The target is an ATP-grasp domain-containing protein from Nitrosopumilus sp.

Target sequence: MITGSEEVILGIKRDPSFGPVLMFGLGGIYVEIFKDISFGVAPLSYKEARKMIEKTSAYRILKGSRGRAPRDIDKIVDSLIRLGQLAIDYPQIQELDINPLFVLDEGQGSIIGDARMLLKN

Starting nanobody, numbered sequentially rather than by an antibody scheme: QVKLQESGGGLVQPGGSLRLSCASSVPVYSSFIMGWYRQAPGKQRELVAGILSNDDTRYADSVKGRFTISRDDAKNTVFLQMNSLTTEDTAVYYCNAKVAYRFSLESYWGQGTQVTVSS

Co-folded model of the target and the binder:
């Protein structure tokens, strides 16, 4: 566990009809069935990736409130865009999950806690 | 368990219109993608139209400009308005919901409704 961070999940899934799908949500102890997961279809623009984050309750936590500093939301946006491009460039990636991604304070980036990738043979 | 029930199919003349409905046992706004697929005899099931939870839409090239997907969250219902129908639109039409769980994306299908375009 990294003190002074928030945990999120980023992921890649594939849909036969829609192609690469990016997933974003709260990670760690906040993950519940059907909760707080947003989706986007690659490729993602900056605006689309930011909208994915803003539509979750994670955004309220990440932007900071009641004296808490904001987390590095721009790093999450960049990571989603890059994962979207990765899924386009490498069709053999069936699934990819980063869980948790530790999101540090604004401007300080993020740390991958764990990552899993499933390749199509 | 998500249950989907299509309605609104039938026989229609070329150039005509139909509106398909898909009633869902769960709120449609909570599904990642709601979609309409079709399968003609001897062909593979193909995407016709999809609507994402952010209201972005996608259409098969063969139906662009003629078909419109929409949803009514209050009624837990997704619609497919089909205009300017041709005999090539004859198929069984299926509703599909893609629901995200923590580490999986699961598809649920309706039983289908027949659309026949014939003079």
């Amino acid at each position: 566990m990294i003190t002074g961070s928030e945990e999120v999940i980023l992921g890649i899934k594939r849909d036969p009809s829609f192609g690469p799908v990016l997933m974003f949500g709260l990670g760690g102890i906040y993950v519940e069935i059907f909760k707080d997961i947003s989706f986007g279809v690659a490729p993602l623009s900056y605006k689309e990736a930011r909208k994915m984050i803003e539509k979750t309750s994670a955004y309220r936590i990440l932007k900071g409130s009641r004296g808490r500093a904001p987390r590095d939301i721009d790093k999450i946006v960049d990571s989603l865009i890059r994962l979207g491009q990765l899924a386009i460039d490498y069709p053999q990636i069936q699934e990819l999950d980063i869980n948790p991604l530790f999101v540090l304070d604004e401007g300080q980036g993020s740390i991958i806690g764990d990552a899993r990738m499933l390749l199509k043979n | 368990q998500v249950k989907l029930q299509e309605s609104g199919g039938g026989l229609v003349q070329p150039g005509g219109s139909l509106r398909l409905s898909c009633a869902s046992s769960v709120p449609v706004y909570s599904s990642f993608i709601m979609g309409w697929y079709r399968q003609a005899p001897g062909k593979q099931r193909e995407l016709v139209a999809g609507i994402l939870s952010n209201d972005d839409t996608r259409y098969a090239d063969s139906v662009k400009g003629r078909f419109t997907i929409s949803r009514d969250d209050a009624k837990n219902t997704v619609f497919l308005q089909m205009n300017s129908l041709t005999t090539e639109d004859t198929a069984v039409y299926y509703c599909n919901a893609k629901v995200a769980y923590r580490f999986s994306l699961e598809s649920y299908w309706g039983q289908g409704t027949q659309v026949t375009v014939s003079s």

All structures and binding effects here are model predictions, so experiments could show something different.

## Mutant 1: positions 50 and 58

Combining p.Gly50Met and p.Arg58Ile in CDR2 is predicted to impair binding severely. In the parent, the best design so far, Gly50 grazes target Phe18, while Arg58 lies against that residue and hydrogen-bonds to its backbone. The mutant has no reliable docked position. Crowding at 50 or the loss of arginine could be responsible, and we keep the parent.

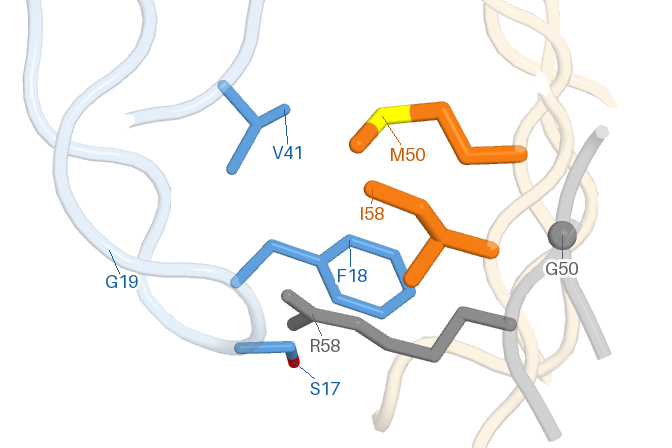
The p.Gly50Met and p.Arg58Ile swaps near target Ser17, Phe18 and Val41, with old side chains gray, new ones orange and target residues blue. Throughout, dashed lines are the polar contacts of just the one model drawn; the description keeps to bonds found in a majority of the models.

## Mutant 2: position 102

With p.Arg102Ser in CDR3, predicted binding is essentially unchanged. Neither side chain holds a lasting contact with the target, so the arginine seems to contribute little. The swap is not kept.

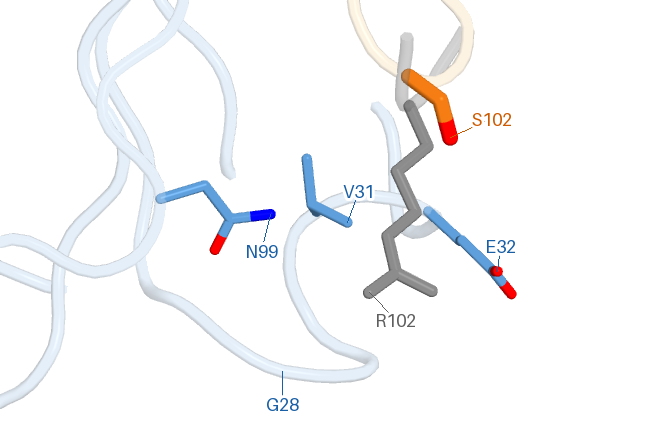
The p.Arg102Ser swap with target Gly28, Val31, Glu32 and Asn99.

## Mutant 3: position 33

The CDR1 swap p.Ile33Asp is predicted to impair binding. Ile33 rests against target Phe18, and with aspartate the complex cannot be placed with confidence. A carboxylate is probably a poor substitute for a hydrocarbon beside that ring, so Ile33 stays.

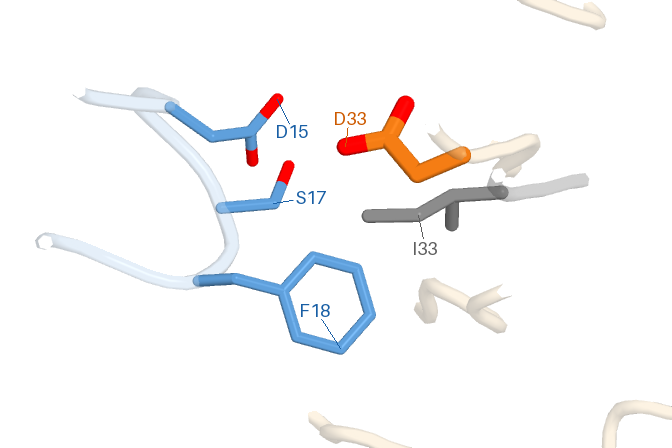
The p.Ile33Asp swap beside target Asp15, Ser17 and Phe18.

## Mutant 4: positions 50 and 104

Together, p.Gly50Leu and p.Ser104Pro are predicted to impair binding sharply. The original residues only brush the target, Gly50 at Phe18 and Ser104 at Lys13, yet the mutant has no dependable binding mode. Leucine may not fit, or proline may distort CDR3. Both are dropped.

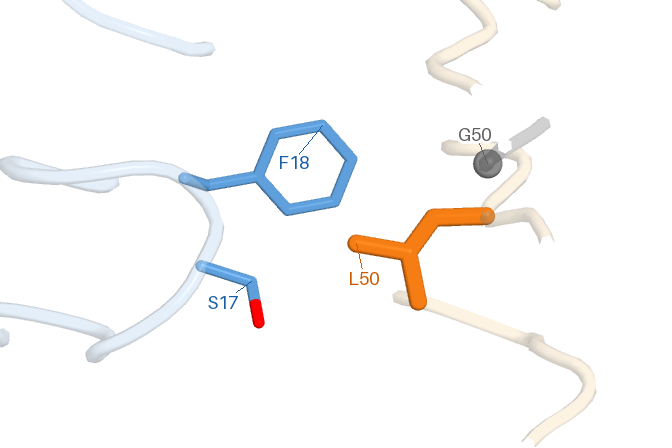
The p.Gly50Leu swap next to target Ser17 and Phe18.

## Mutant 5: positions 30 and 50

The pair p.Ser30Thr and p.Gly50Arg is predicted to impair binding heavily. Ser30 in CDR1 has no regular target partner, Gly50 sits at the edge of target Phe18, and docking again becomes uncertain. Three different bulky residues at 50 now share this result, suggesting there is little room there, although each comes with a second swap. The parent stands.

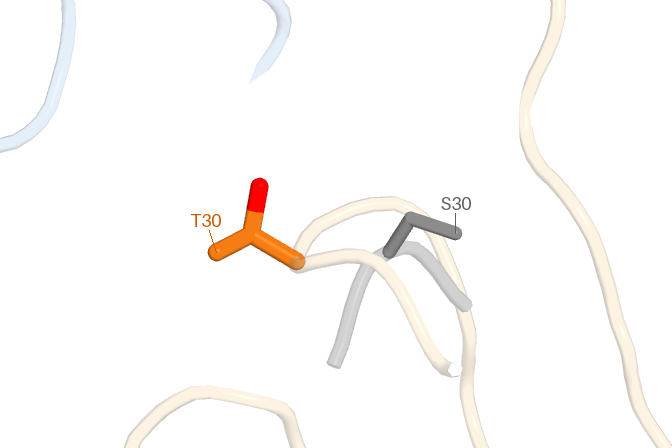
The p.Ser30Thr swap, with the mutant laid onto the parent's pose and no target residue near enough to draw.

## Mutant 6: position 100

Predicted binding is about the same after p.Ala100Ser. Both small CDR3 side chains touch target Phe39, although binder Lys98 loses its contact with target Phe18. The hydroxyl finds no hydrogen-bond partner on the target, and alanine stays.

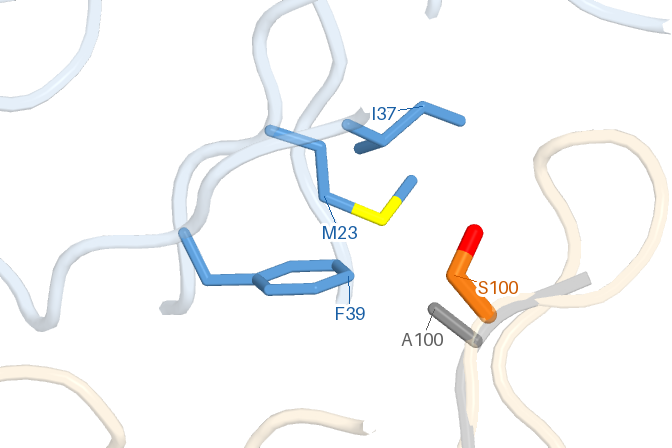
The p.Ala100Ser swap with target Met23, Ile37 and Phe39.

## Mutant 7: position 103

The swap p.Phe103Ala is predicted to leave binding much as it is. This CDR3 position hydrogen-bonds to target Lys13 through its backbone, which alanine can do equally well. Binder Lys98 again slips off target Phe18. The ring appears dispensable in this parent, but the swap is not adopted.

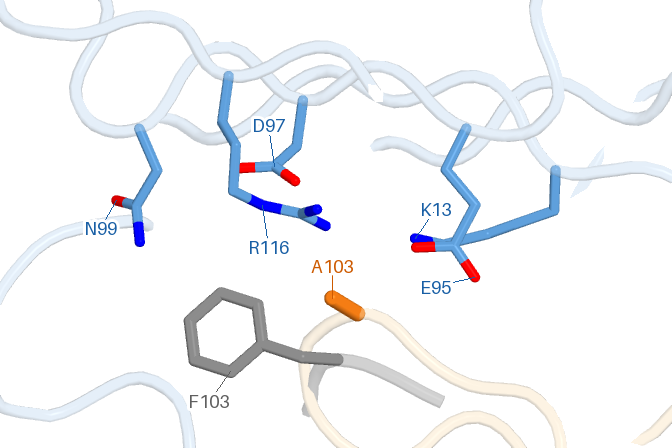
The p.Phe103Ala swap near target Lys13, Glu95, Asp97 and Asn99.

## Mutant 8: position 104

For p.Ser104Val, the prediction is no real change in binding. The faint contact of Ser104 with target Lys13 disappears, while neighboring Phe103 picks up target Ile37. These small shifts may cancel, and we stay with the parent.

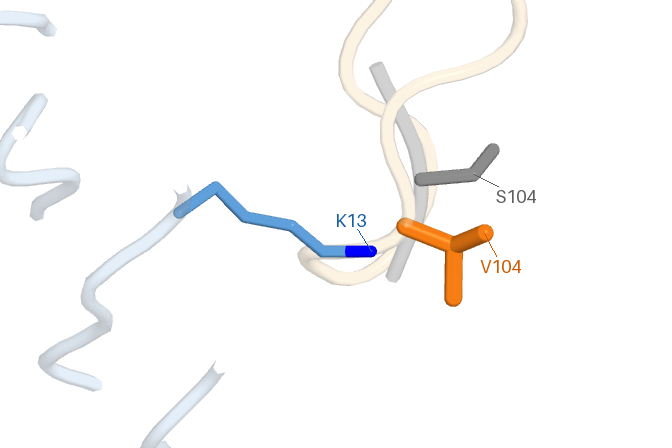
The p.Ser104Val swap beside target Lys13.

## Mutant 9: position 58

On its own, p.Arg58Phe is predicted to impair binding. Phenylalanine touches target Phe18 and Val41 but cannot make arginine's hydrogen bond to the Phe18 backbone. Binder Leu52 also loses touch with Phe18. In this parent, the new hydrophobic contact apparently fails to cover those losses, so Arg58 remains.

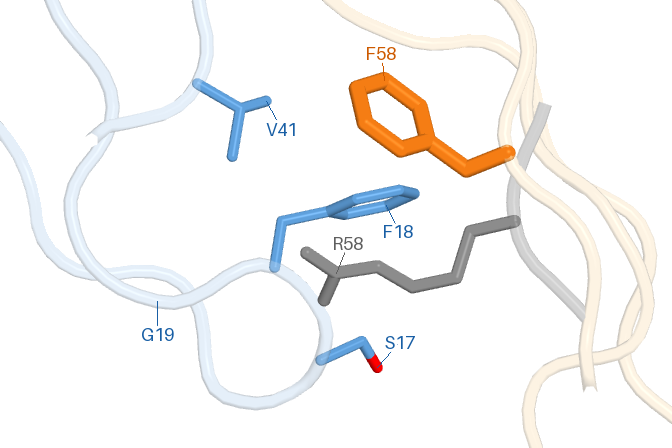
The p.Arg58Phe swap with target Ser17, Phe18, Gly19 and Val41.

## Mutant 10: positions 30 and 102

Together, p.Ser30Asn and p.Arg102Gly are predicted to improve binding. Neither old residue has a stable target contact. Now Asn30 hydrogen-bonds to the backbone of target Lys55, and Gly102 lightly meets target Met23, Val31 and Ile37.

Other binder residues join in: Tyr29 contacts target Lys35, Ser53 contacts target Ser38, and Ser31 forms a backbone-to-backbone hydrogen bond with target Ile37. Asparagine's reach and glycine's flexibility may let the loops settle closer, though neither swap can be credited alone. This becomes the parent.

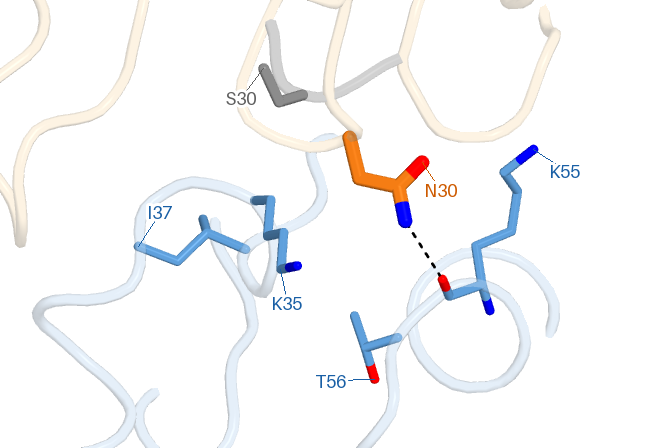
The p.Ser30Asn swap near target Lys35, Ile37, Lys55 and Thr56, with the old binder laid onto the new pose.

## Mutant 11: position 103

Next, p.Phe103Leu is predicted to improve binding. In the current parent, Phe103 sits against target Ile9, Leu10, Gly11, Met23 and Asp97, a largely nonpolar patch on the strands. Leucine keeps all of these contacts and the backbone hydrogen bond to target Lys13.

Elsewhere, binder Ile33 gains target Asp15 and Arg58 gains target Ser17, while framework Tyr37 and Leu47 let go of target Ser17 and Phe18, respectively. The contacts don't clearly explain the gain, but a smaller, more flexible hydrophobe may fit the patch better. Leu103 is carried forward.

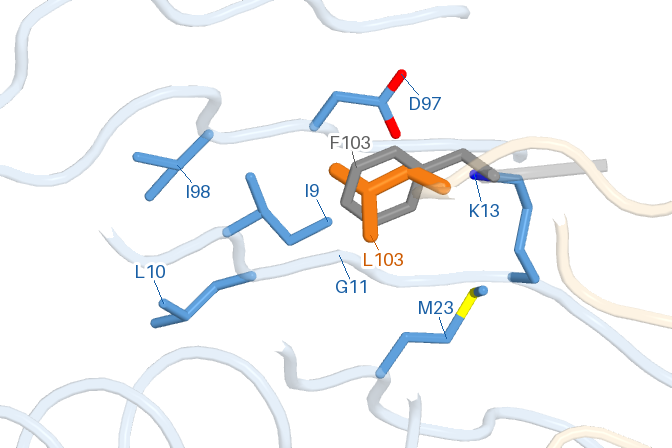
The p.Phe103Leu swap among target Ile9, Leu10, Gly11, Lys13, Met23 and Asp97.

## Mutant 12: positions 31 and 58

Pairing p.Ser31Gly with p.Arg58Ser leaves predicted binding about level. Ser31 hydrogen-bonds to the backbones of target Phe34 and Ile37, whereas glycine only skims target Ile37 and Phe39. Ser58 retains arginine's contacts with target Ser17 and Phe18 and adds a hydrogen bond to the Ser17 backbone. One change may offset the other, and neither is kept.

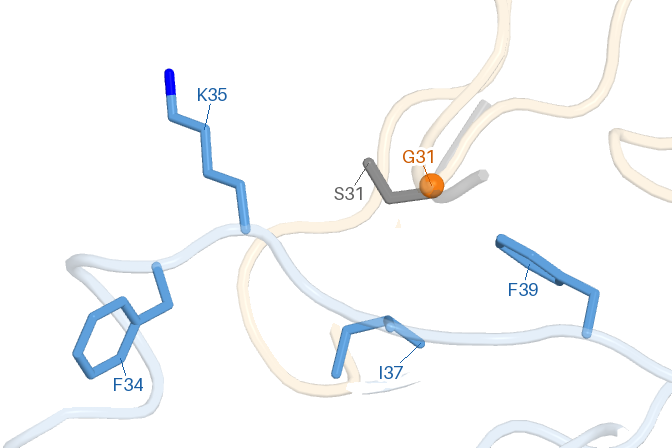
The p.Ser31Gly swap with target Phe34, Lys35, Ile37 and Phe39.

## Mutant 13: positions 103 and 105

The CDR3 swaps p.Leu103Asp and p.Leu105Ile are predicted to impair binding greatly. Asp103 keeps the backbone hydrogen bond to target Lys13 but loses the whole patch that leucine covers. Ile105 holds target Phe39 but gives up Lys13, and the nanobody shifts position. A negative charge facing nonpolar residues and target Asp97 is the likely problem, though the swaps are not tested separately. Both leucines stay.

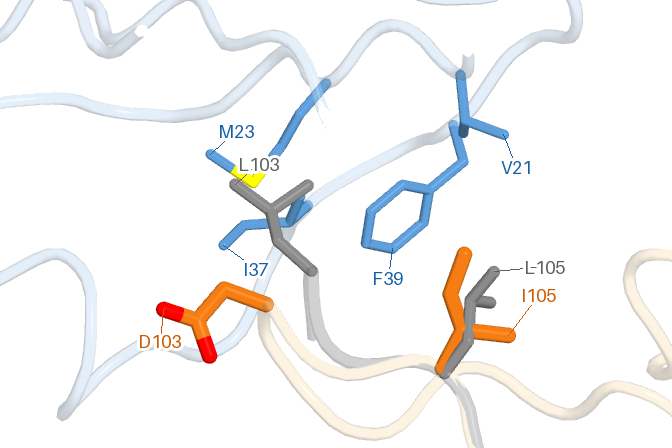
The p.Leu103Asp and p.Leu105Ile swaps near target Val21, Met23, Ile37 and Phe39, with the old binder laid onto the new pose.

## Mutant 14: positions 56 and 100

Introducing p.Asp56Leu and p.Ala100Phe is predicted to impair binding substantially. Asp56 in CDR2 hardly reaches target Phe18, while leucine contacts both Phe18 and Val41. Phe100 trades alanine's contact with target Ile37 for Lys13, Met23 and Phe39.

CDR1 rearranges, however. Binder Phe32 gains target Val21 and Phe39, but Tyr29 loses target Lys35, Ile33 loses target Phe39, and Ser31 loses its backbone bond to target Ile37. The added bulk may displace a loop that already fits, and the mutant is set aside.

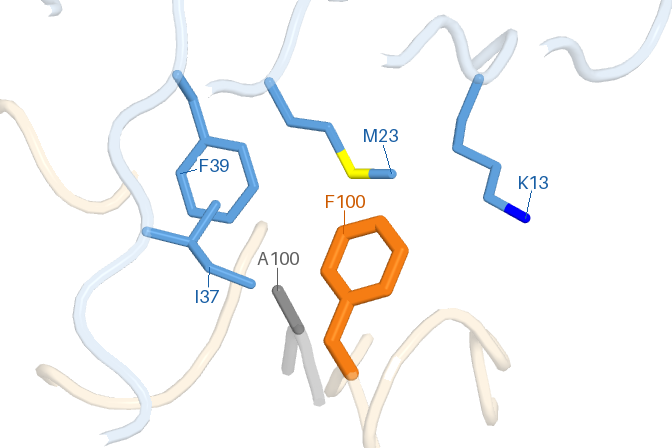
The p.Ala100Phe swap with target Lys13, Met23, Ile37 and Phe39.

## Mutant 15: positions 52 and 102

With p.Leu52Ile and p.Gly102Arg, the model predicts impaired binding. Position 52 in CDR2 keeps target Phe39 and exchanges Phe18 for Val41. The restored Arg102 loses glycine's light contacts with target Ile9, Met23 and Ile37. Binder Ser31 also loses its backbone bond to target Ile37, and binder Asp56 ends up near the like-charged target Glu48. Arginine may undo the closer fit of mutant 10, but this pair cannot establish that. The parent is unchanged.

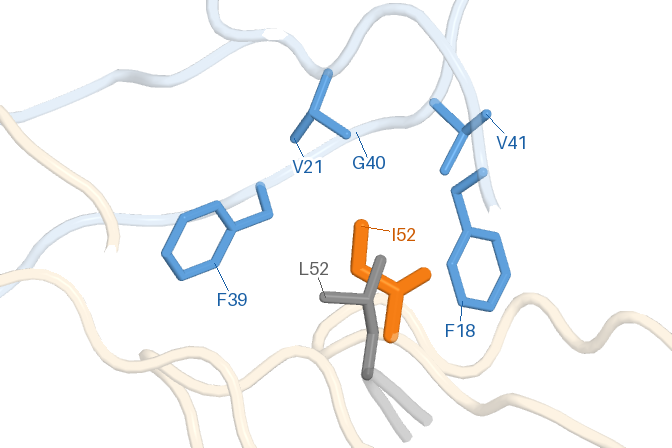
The p.Leu52Ile swap with target Phe18, Val21, Phe39 and Val41.

## Mutant 16: positions 31, 52 and 107

The combination of p.Ser31Asn, p.Leu52Ile and p.Ser107Asp is predicted to improve binding. Asn31 gives up serine's hydrogen bonds to target Phe34 and Ile37 and leans against target Lys35. This time Ile52 keeps target Phe18 and Phe39 while adding Val41. CDR3 position 107 has no persistent target contact before or after.

Binder Ser53 gains a hydrogen bond to target Lys55, Leu47 regains target Phe18, and Arg58 moves from target Ser17 to Val41. Binder Tyr29 and Ile33 lose target Lys35 and Asp15, respectively. Fuller coverage of the hydrophobic strands may explain the gain, but no swap is isolated. All three enter the parent.

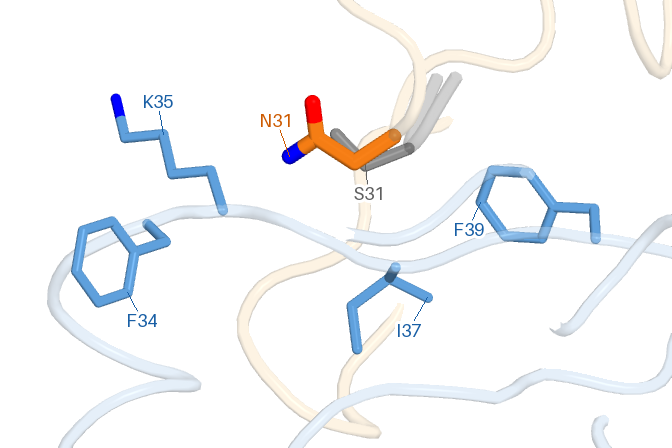
The p.Ser31Asn swap with target Phe34, Lys35, Ile37 and Phe39.

## Mutant 17: positions 58 and 104

Little change in binding is predicted for p.Arg58His with p.Ser104Asp. Histidine matches arginine's contacts with target Phe18 and Val41, and Asp104 stays peripheral, grazing target Lys13 as well as Met23. Binder Ile52 and Ser53 lose some contacts while Tyr37 regains target Ser17. Arginine seems replaceable here, but the parent stays.

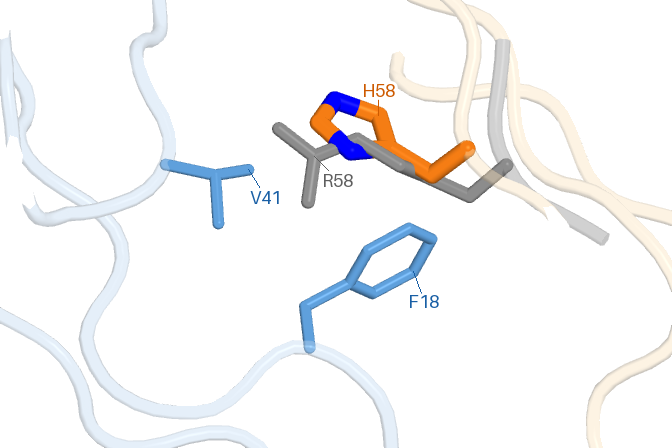
The p.Arg58His swap beside target Phe18 and Val41.

## Mutant 18: position 101

The single swap p.Tyr101Arg is predicted to impair binding. Neither residue contacts the target consistently, so the effect is probably indirect, perhaps through the shape of CDR3. Despite some new contacts elsewhere, binder Asn31, Ser53 and Leu103 lose target Lys35, Lys55 and Leu10, respectively. Tyr101 is retained.

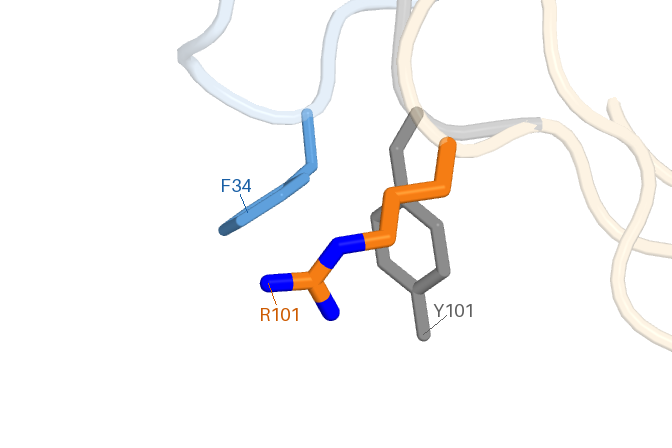
The p.Tyr101Arg swap near target Phe34.

## Mutant 19: positions 52 and 55

Together, p.Ile52Glu and p.Asp55Leu are predicted to impair binding severely. Glu52 still touches target Val41 but loses Phe18 and Phe39. Leu55 cannot replace the salt bridges from Asp55 to target Lys51 and Lys55, which sit on a helix. The pair brings charge to a hydrophobic surface and removes it from a charged one, and either mismatch could be costly. Both are discarded.

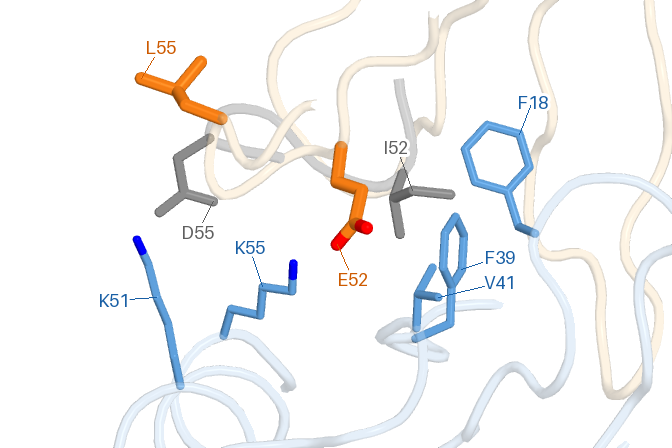
The p.Ile52Glu and p.Asp55Leu swaps with target Phe18, Phe39, Val41, Lys51 and Lys55.

## The resulting design

Mutant 16 is the best overall. It carries p.Ser30Asn, p.Ser31Asn, p.Leu52Ile, p.Arg102Gly, p.Phe103Leu and p.Ser107Asp, has a confidently modelled interface, and is predicted to bind far better than the starting nanobody.

Final sequence: QVKLQESGGGLVQPGGSLRLSCASSVPVYNNFIMGWYRQAPGKQRELVAGIISNDDTRYADSVKGRFTISRDDAKNTVFLQMNSLTTEDTAVYYCNAKVAYGLSLEDYWGQGTQVTVSS

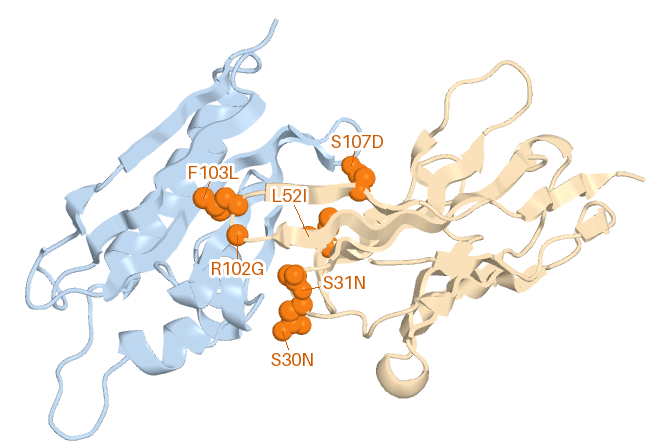
The whole final complex, with the target pale blue, the binder pale orange and side chains that differ from the start shown as orange spheres.

The predictions favor nonpolar cover for two parts of the target's strands. Binder Ile33, Leu47 and Ile52 gather around target Phe18, with Ile33 and Ile52 extending to Phe39. Arg58 adds to this cover, though serine and histidine are tolerated there in paired swaps. In CDR3, leucine is preferred to phenylalanine at 103, where it covers the target's Ile9 to Gly11 stretch and Met23 and bonds to Lys13 through its backbone. Leu105 and a small residue at 100 fill in around target Phe39.

Around these patches, the favored design matches the target's charges: binder Asp55 pairs with target Lys51 and Lys55, Ser53 hydrogen-bonds to target Lys55, and Lys98 pairs with target Asp15. It also keeps glycine at 50 and 102 and tyrosine at 101, while 104 accepts valine or aspartate.

The predictions argue against acidic side chains at 33, 52 and 103, bulk at 50 and 100, phenylalanine at 58, arginine at 101 and loss of the charge at 55. Only the warnings for 33, 58 and 101 rest on single swaps, so the others are less certain.